# A nanobody against a bacterial NUDIX protein

Our target was a putative NUDIX family NTP pyrophosphohydrolase from bacteria. The site was a glutamate-rich surface made of one face of a helix and the neighbouring strands and loops.

The target sequence: MLTGTRIAILTLSMAKQSAGILLYRRKDEQLEVFLAHPGGPFWAKKDAGSWSVPKGEYEEGEAPLQAAIREFEEETGYRPSGDFMQLSTIRQKGHKTVHCWAVAGDLDADSIVSNEFEMEWPPHSGKMRSFPEIDRAAWFPVDMAREKINERQAGFIDELIKRIDE

The starting binder, a nanobody of 121 residues: EVQLVESGGGLVQAGGSLRLSCAASGRTSSNYRMGWFRQAPGKERTFVARINWARGFTYYADSVKGRFTISRDNAKNTVYLQMNSLKPEDTAIYYCAARVLRPDHSKTTYWGQGTQVTVSS

Predicted structure:
């Protein structure tokens, strides 16, 4: 009874929840947002629609905003601070929920240090290679950011634009 | 595919110190984060401390900040938890966890078997 019930509950509670930061800045009167590009050979030549806000899964006992800040700092070396604007939660494929906060900030996109993973590459080669989780990051003017970002996350940019000058 | 072995638990008086160790083995090359969680009798497992592999950033639960320190030895694939100024409320089974980044960018958490820490008043 207990083992079965606990297994079922744990399975449901293992649905993925992620928290991320949409860092924004004004440069030369342009509103820009910071996005990251996924690494690995399946993503290396993909661009439009492939970028995302820096985000990560958070753990039990950690408030989602704190997780978003931690994940952003772990991925970029920059700790966001200031007035956080909570954006509307989105749903992604596979029971994934993404919470997001926008905040003003500035960082050097070329200074990020990514986590790494290994996989066999080329296929069937027997060779294991390491790839970064994030292979590049950049600031985009918001109109370009809409084209770069994963289509399910584009609403974060639209909401920022609508609300940033309210 | 990752095995974790905790050690260093035991009985200690309030105000005392203990140092926990967690050795990782198996396919450890994609461990991007390791940490400690604890479970007191009758309670849910809660976060204690973690360390990120890429940059070495550390994070702590509020209840242990200033008293506990997490560290790592990359050559040994081992993380440590130095626990100072122990309180009876710290009594729990302490679990090591390793979070692995997979090629599809998903994450999997592996858990150790736990080590008992008992703090007497």
């Amino acid at each position: 009874m207990l083992t079965g019930t606990r297994i079922a509950i744990l399975t449901l509670s293992m649905a993925k929840q992620s928290a991320g930061i949409l860092l924004y800045r004004r440069k030369d009167e342009q509103l820009e947002v910071f996005l990251a590009h996924p690494g690995g050979p399946f993503w290396a030549k993909k661009d439009a629609g492939s970028w995302s806000v820096p985000k990560g899964e958070y753990e039990e006992g950690e408030a989602p905003l704190q997780a978003a800040i931690r994940e952003f700092e772990e991925e970029t070396g920059y700790r966001p601070s200031g007035d956080f604007m909570q954006l509307s939660t989105i749903r992604q494929k596979g029971h994934k929920t993404v919470h997001c906060w926008a905040v003003a900030g500035d960082l050097d996109a070329d200074s990020i240090v990514s986590n790494e993973f290994e996989m066999e590459w080329p296929p069937h080669s027997g060779k294991m290679r390491s790839f970064p989780e994030i292979d590049r990051a950049a600031w985009f003017p918001v109109d370009m950011a809409r084209e770069k970002i994963n289509e399910r996350q584009a609403g974060f940019i639209d909401e920022l634009i609508k609300r940033i000058d309210e | 595919e990752v095995q974790l072995v905790e050690s260093g638990g035991g009985l200690v008086q309030a105000g005392g110190s203990l140092r926990l160790s967690c050795a990782a083995s198996g396919r450890t090359s994609s461990n991007y984060r390791m940490g400690w969680f604890r479970q007191a009798p009758g309670k849910e497992r809660t976060f204690v401390a973690r360390i990120n592999w890429a940059r070495g950033f550390t994070y702590y639960a509020d209840s242990v900040k200033g008293r506990f320190t997490i560290s790592r030895d990359n050559a040994k694939n081992t993380v440590y938890l130095q626990m100072n100024s122990l309180k009876p409320e710290d009594t729990a089974i302490y679990y090591c966890a390793a979070r692995v980044l997979r090629p599809d960018h998903s994450k999997t958490t592996y858990w150790g078997q736990g080590t008992q820490v008992t703090v007497s008043s």

Every structure, and every call on whether binding rose, fell or held, was computed rather than measured. Each trial made one or two swaps in the running best. I'll number residues sequentially along each chain, not by an antibody scheme, and they belong to the binder unless I assign them to the target.

## The three CDRs across the site

Trial 1 was S30R+R55Q. Put simply, the pair was predicted to make the binder stick less tightly. In CDR1, position 30 traded a hydrogen bond to the backbone of target E118 for a salt bridge with target E116 and a hydrogen bond to target S130. In CDR2, R55 had bonded to the backbone of target T76 and S111, whereas glutamine reached only target V113. The pose shifted too, and we can't blame either swap alone.

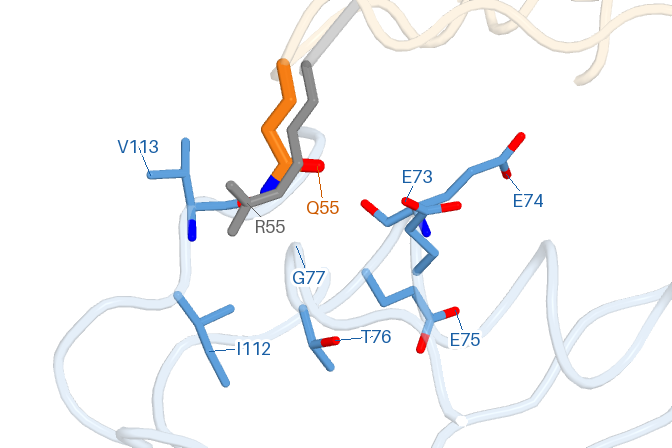
R55Q near target T76, G77 and V113, with the old side chain gray, the new one orange and target residues blue. These views use one predicted model apiece and draw its polar contacts as dashes; only those that persist from model to model count as bonds in the text.

Trial 2 was K107R, in CDR3. Once it was introduced, the modelled interaction weakened. Lysine had formed a salt bridge with target E133. Arginine kept the charge, but the variant could not be placed reliably, so the contacts offered no explanation.

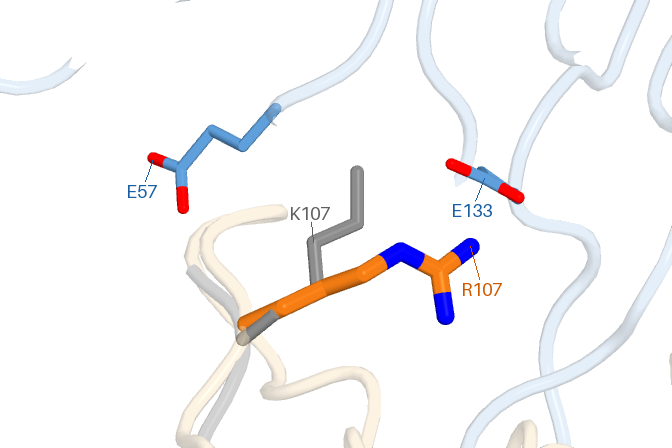
K107R with target E57 and E133.

Introduced in trial 3, S29Y was a setback for predicted binding. This CDR1 serine had rested against target E118 and hydrogen-bonded to it. Tyrosine found no lasting partner, the binder moved, and neighbouring S30 lost its own bond to that glutamate. Losing these small polar anchors may have been the cost.

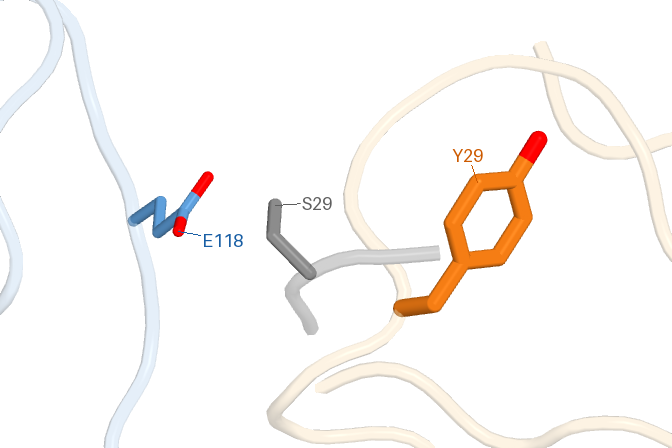
S29Y with target E118.

Trial 4 brought Y32I+P103G, and the computed verdict was destabilizing for binding. Y32 had leaned on target N115, which isoleucine did not. In CDR3, P103 had sat against target F117 and M119, which glycine merely grazed. Glycine could also have loosened the loop, though the two swaps were never separated.

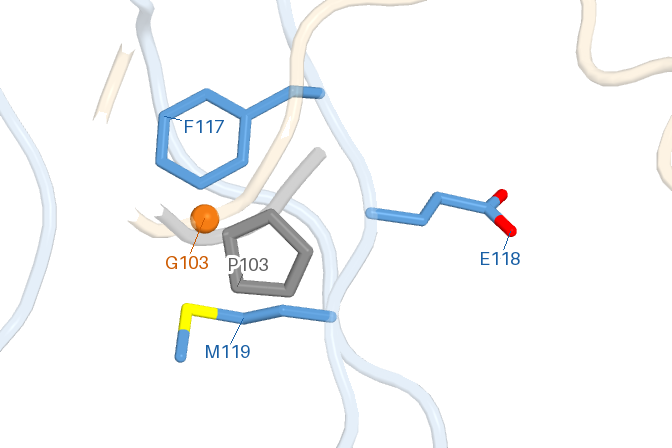
P103G with target F117, E118 and M119.

So, trial 5, N52G+F57R versus the running best: the variant was predicted to bind more weakly. In CDR2, N52 had hydrogen-bonded to target N115, and F57 had covered target E73, E74 and G77. A positive charge might seem to suit those glutamates, but no trustworthy pose emerged to show what either new residue did.

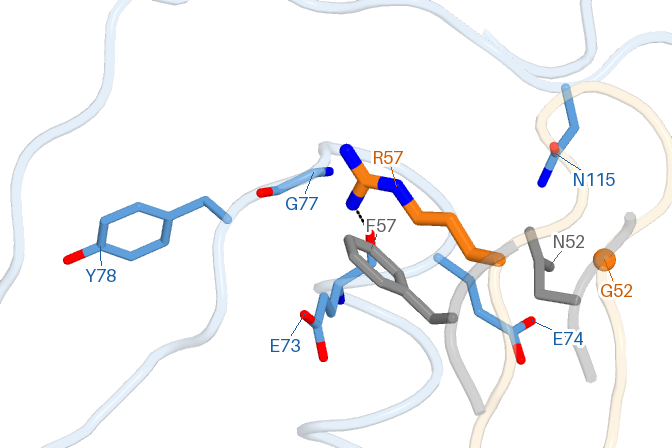
N52G+F57R with target E73, E74, G77 and N115.

What happened to predicted binding with S29F, in trial 6, was that it went down. Phenylalanine could not supply serine's hydrogen bond to target E118. That fitted the tyrosine result, although here the binder's placement was too uncertain to read.

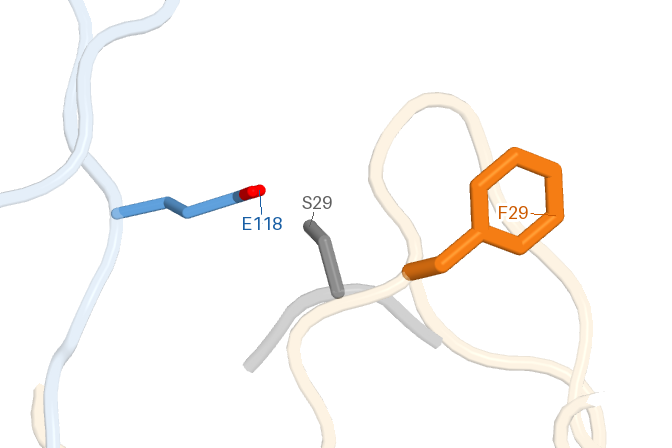
S29F with target E118.

Trial 7 was S29I, which, put simply, was expected to loosen the binder's hold. Isoleucine made no stable contact, the pose changed, and positions 29 and 30 both lost their bonds to target E118. While serine held that bond, larger replacements apparently offered too little in return. The starting design remained the running best.

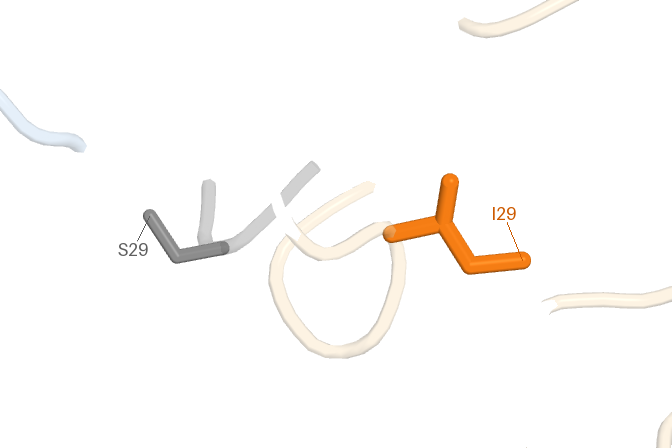
S29I, with the old binder laid onto the new pose and no target residue close enough to draw.

## CDR2 and the target helix

Once R50Q was introduced in trial 8, the predicted interaction strengthened. R50 had made a salt bridge with target E62, but had also pressed against the like charge of target R70. Neutral glutamine still hydrogen-bonded to target E62, so it probably kept a useful partner while relieving repulsion. Framework F47 also gained contacts with target G61 and E62, while R55 gave up several of its own. R50Q was carried forward.

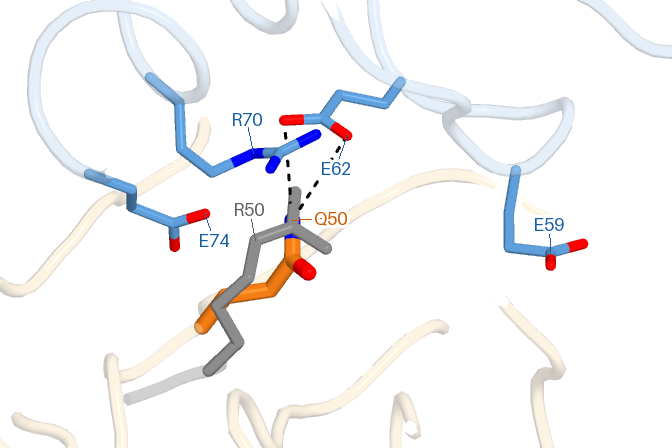
R50Q with target E59, E62, R70 and E74.

Introduced into this new running best in trial 9, N52L set modelled binding back. Asparagine's hydrogen bond to target N115 gave way to leucine lying against target E74, and R33 stopped packing against target R70. In this setting, the new contact seemingly did not cover the losses.

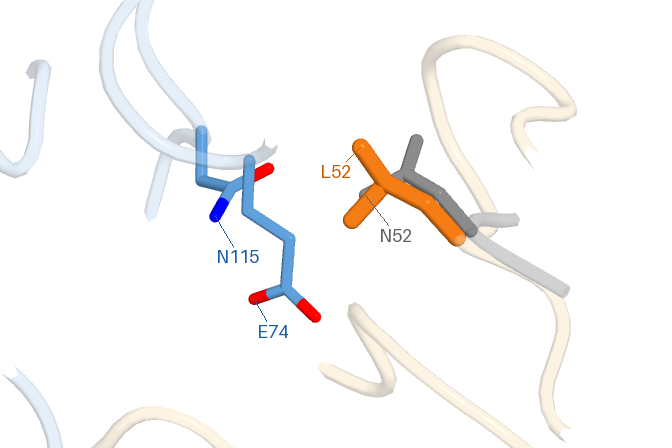
N52L with target E74 and N115.

For trial 10, Y59F+T109H, the verdict was a less stable predicted complex. Without its hydroxyl, position 59 still touched target E73 but lost the hydrogen bond to it, along with its contact with target R70. In CDR3, histidine kept threonine's hydrogen bond and packing with target E59. The binder also shifted, and the cost could not be assigned to one swap.

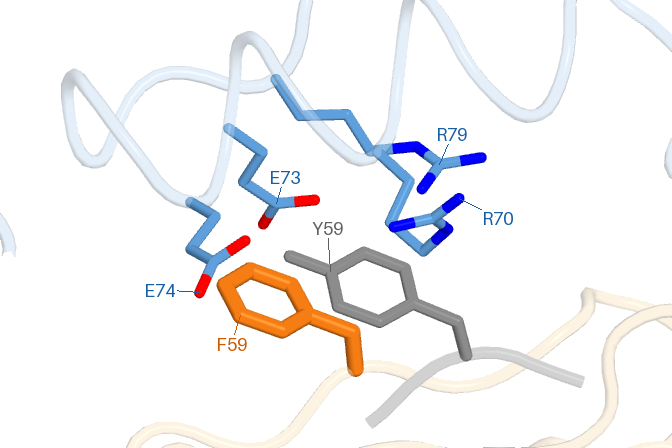
Y59F with target R70, E73, E74 and R79.

## Around target F117 and along the helix face

So, trial 11, L101M versus the running best: the variant was predicted to bind far more tightly. This CDR3 leucine had touched target F117 and E133, while methionine touched only the former. Framework F37 gained a contact with target G61, and several hydrogen bonds disappeared, including the one from S29 to target E118. Flexible, sulfur-bearing methionine often suits an aromatic neighbour, but the contacts did not explain so large a gain. L101M was kept alongside R50Q.

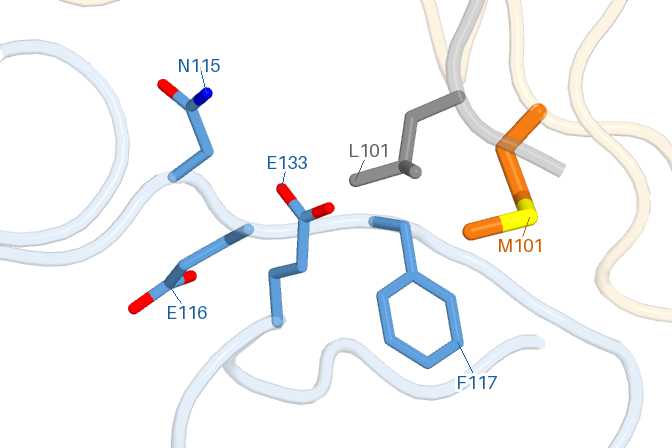
L101M with target N115, E116, F117 and E133.

What happened to computed binding in trial 12, with S29M+Y59F, was that it went up. S29 by now only brushed target E118, so perhaps little was lost when methionine made no steady contact. Position 59 gave up its hydrogen bond to target E73 and its contact with target R79, and the ring lay across target R70, E73 and E74, whose carbon stems offer a nonpolar surface. As the pose shifted, R33 exchanged a salt bridge with target E71 for one with target E133. Neither swap was tested alone, and both were carried forward.

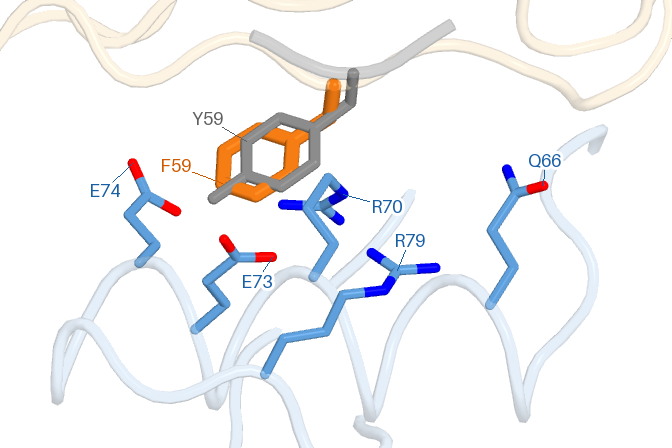
Y59F with target Q66, R70, E73, E74 and R79.

Trial 13 was F59E+M101Q. Put simply, the binder was predicted to stick far less tightly. F59 had covered the helix, and M101 now touched both target F117 and E133. No dependable pose was found for the variant. Adding an acid beside target E73 and E74 and making position 101 polar were both plausible costs.

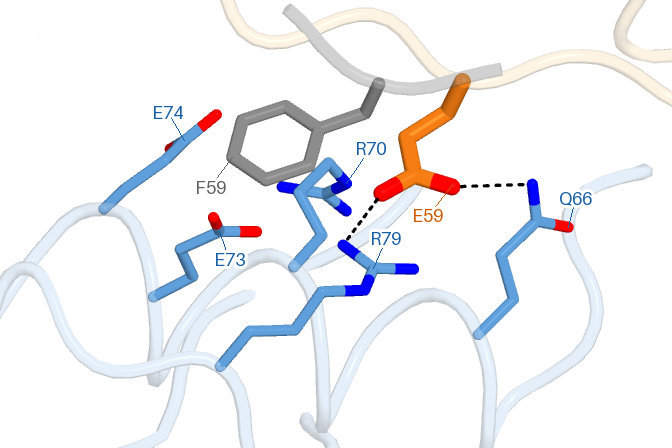
F59E with target Q66, R70, E73, E74 and R79.

Once M101W went in, in trial 14, the modelled interaction weakened greatly. Tryptophan lay against target E133 and hydrogen-bonded to it, but lost target F117, which both leucine and methionine had reached. I would infer that the large, rigid ring fitted this spot poorly.

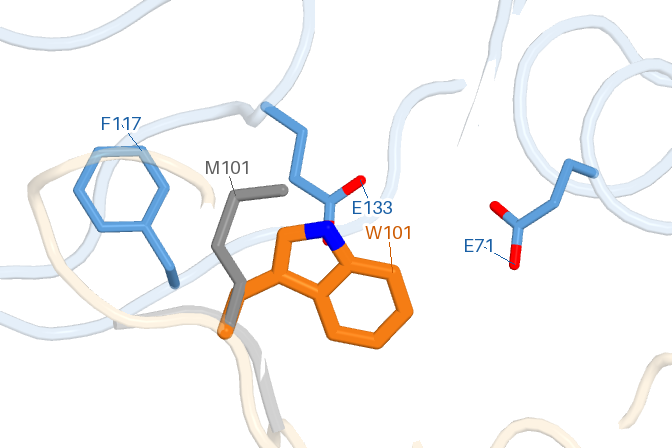
M101W with target E71, F117 and E133.

Introduced in trial 15, F59G was a major setback for predicted binding. Glycine left nothing to lie across target R70, E73 and E74, and framework F47 lost its backbone bond to target G61. As a single swap, this was our clearest evidence that the ring mattered, though added backbone flexibility may have contributed.

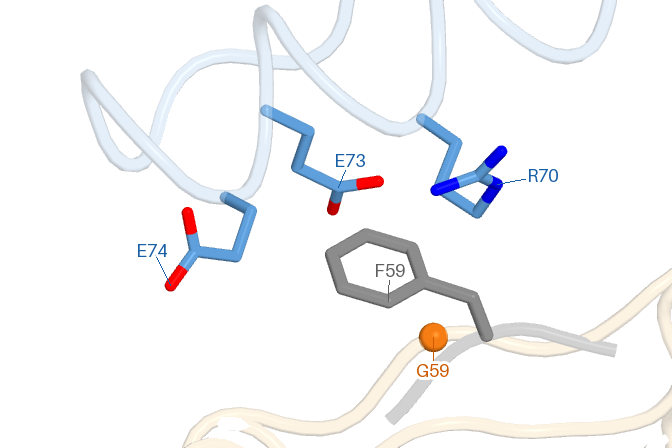
F59G with target R70, E73 and E74.

## Polar contacts in CDR3 and CDR2

Trial 16 returned to K107R, and the computed verdict was roughly neutral for binding. By now lysine formed a salt bridge with target E71, and its backbone bonded to target E57. Arginine kept both and added contacts with target E57, but came near the positive target R70, so gains and costs may have cancelled. The running best kept lysine.

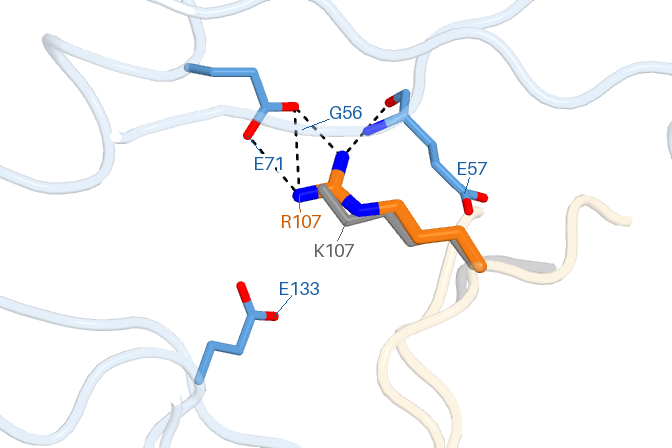
K107R with target G56, E57, E71 and E133.

So, trial 17, N52L versus the running best: they were predicted to bind about equally. As in trial 9, a hydrogen bond to target N115 was exchanged for packing against target E74, a contact that F57 now lost. The contacts did not reveal why the swap was tolerated this time. Asparagine stayed.

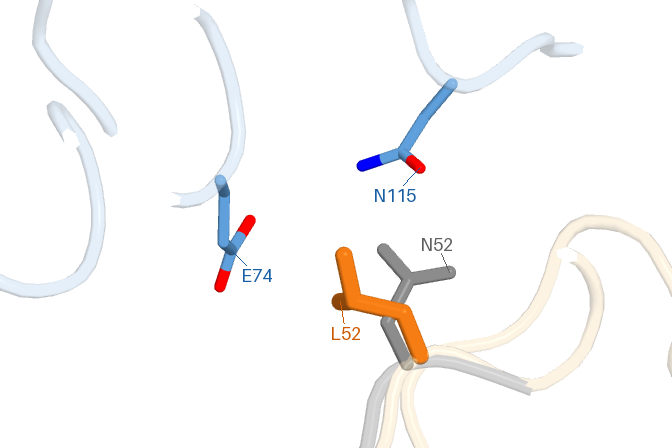
N52L with target E74 and N115.

## The whole interface

The overall best was the design from trial 12, carrying S29M+R50Q+Y59F+L101M. It was predicted to bind far better than the start, with a confidently modelled interface.

Its sequence: EVQLVESGGGLVQAGGSLRLSCAASGRTMSNYRMGWFRQAPGKERTFVAQINWARGFTFYADSVKGRFTISRDNAKNTVYLQMNSLKPEDTAIYYCAARVMRPDHSKTTYWGQGTQVTVSS

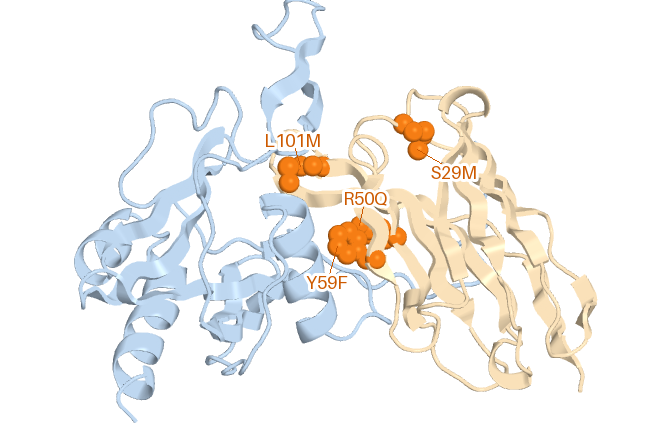
The final complex, with the target pale blue, the binder pale orange and the side chains that differ from the start as orange spheres.

What, then, did this target want? Although the site was acidic, the predictions favored two nonpolar anchors: an aromatic ring at 59 across target R70, E73 and E74, and methionine at 101 against target F117. At 50, beside target R70, they preferred neutral glutamine to arginine. Positive charge remained where it met acids, with R33 pairing with target E74 and E133, and K107 with target E71. F57, P103, H105 and framework F47 added packing, though none was tested alone.

The predictions argued most clearly against stripping the ring from 59 or putting tryptophan at 101, and against making both positions polar together. They also disfavored bulky residues at 29 while serine there still bonded to target E118. Leucine at 52 and arginine at 107 were costly in one background and neutral in another, so the predictions favored keeping asparagine and lysine, and judging each swap against the interface around it.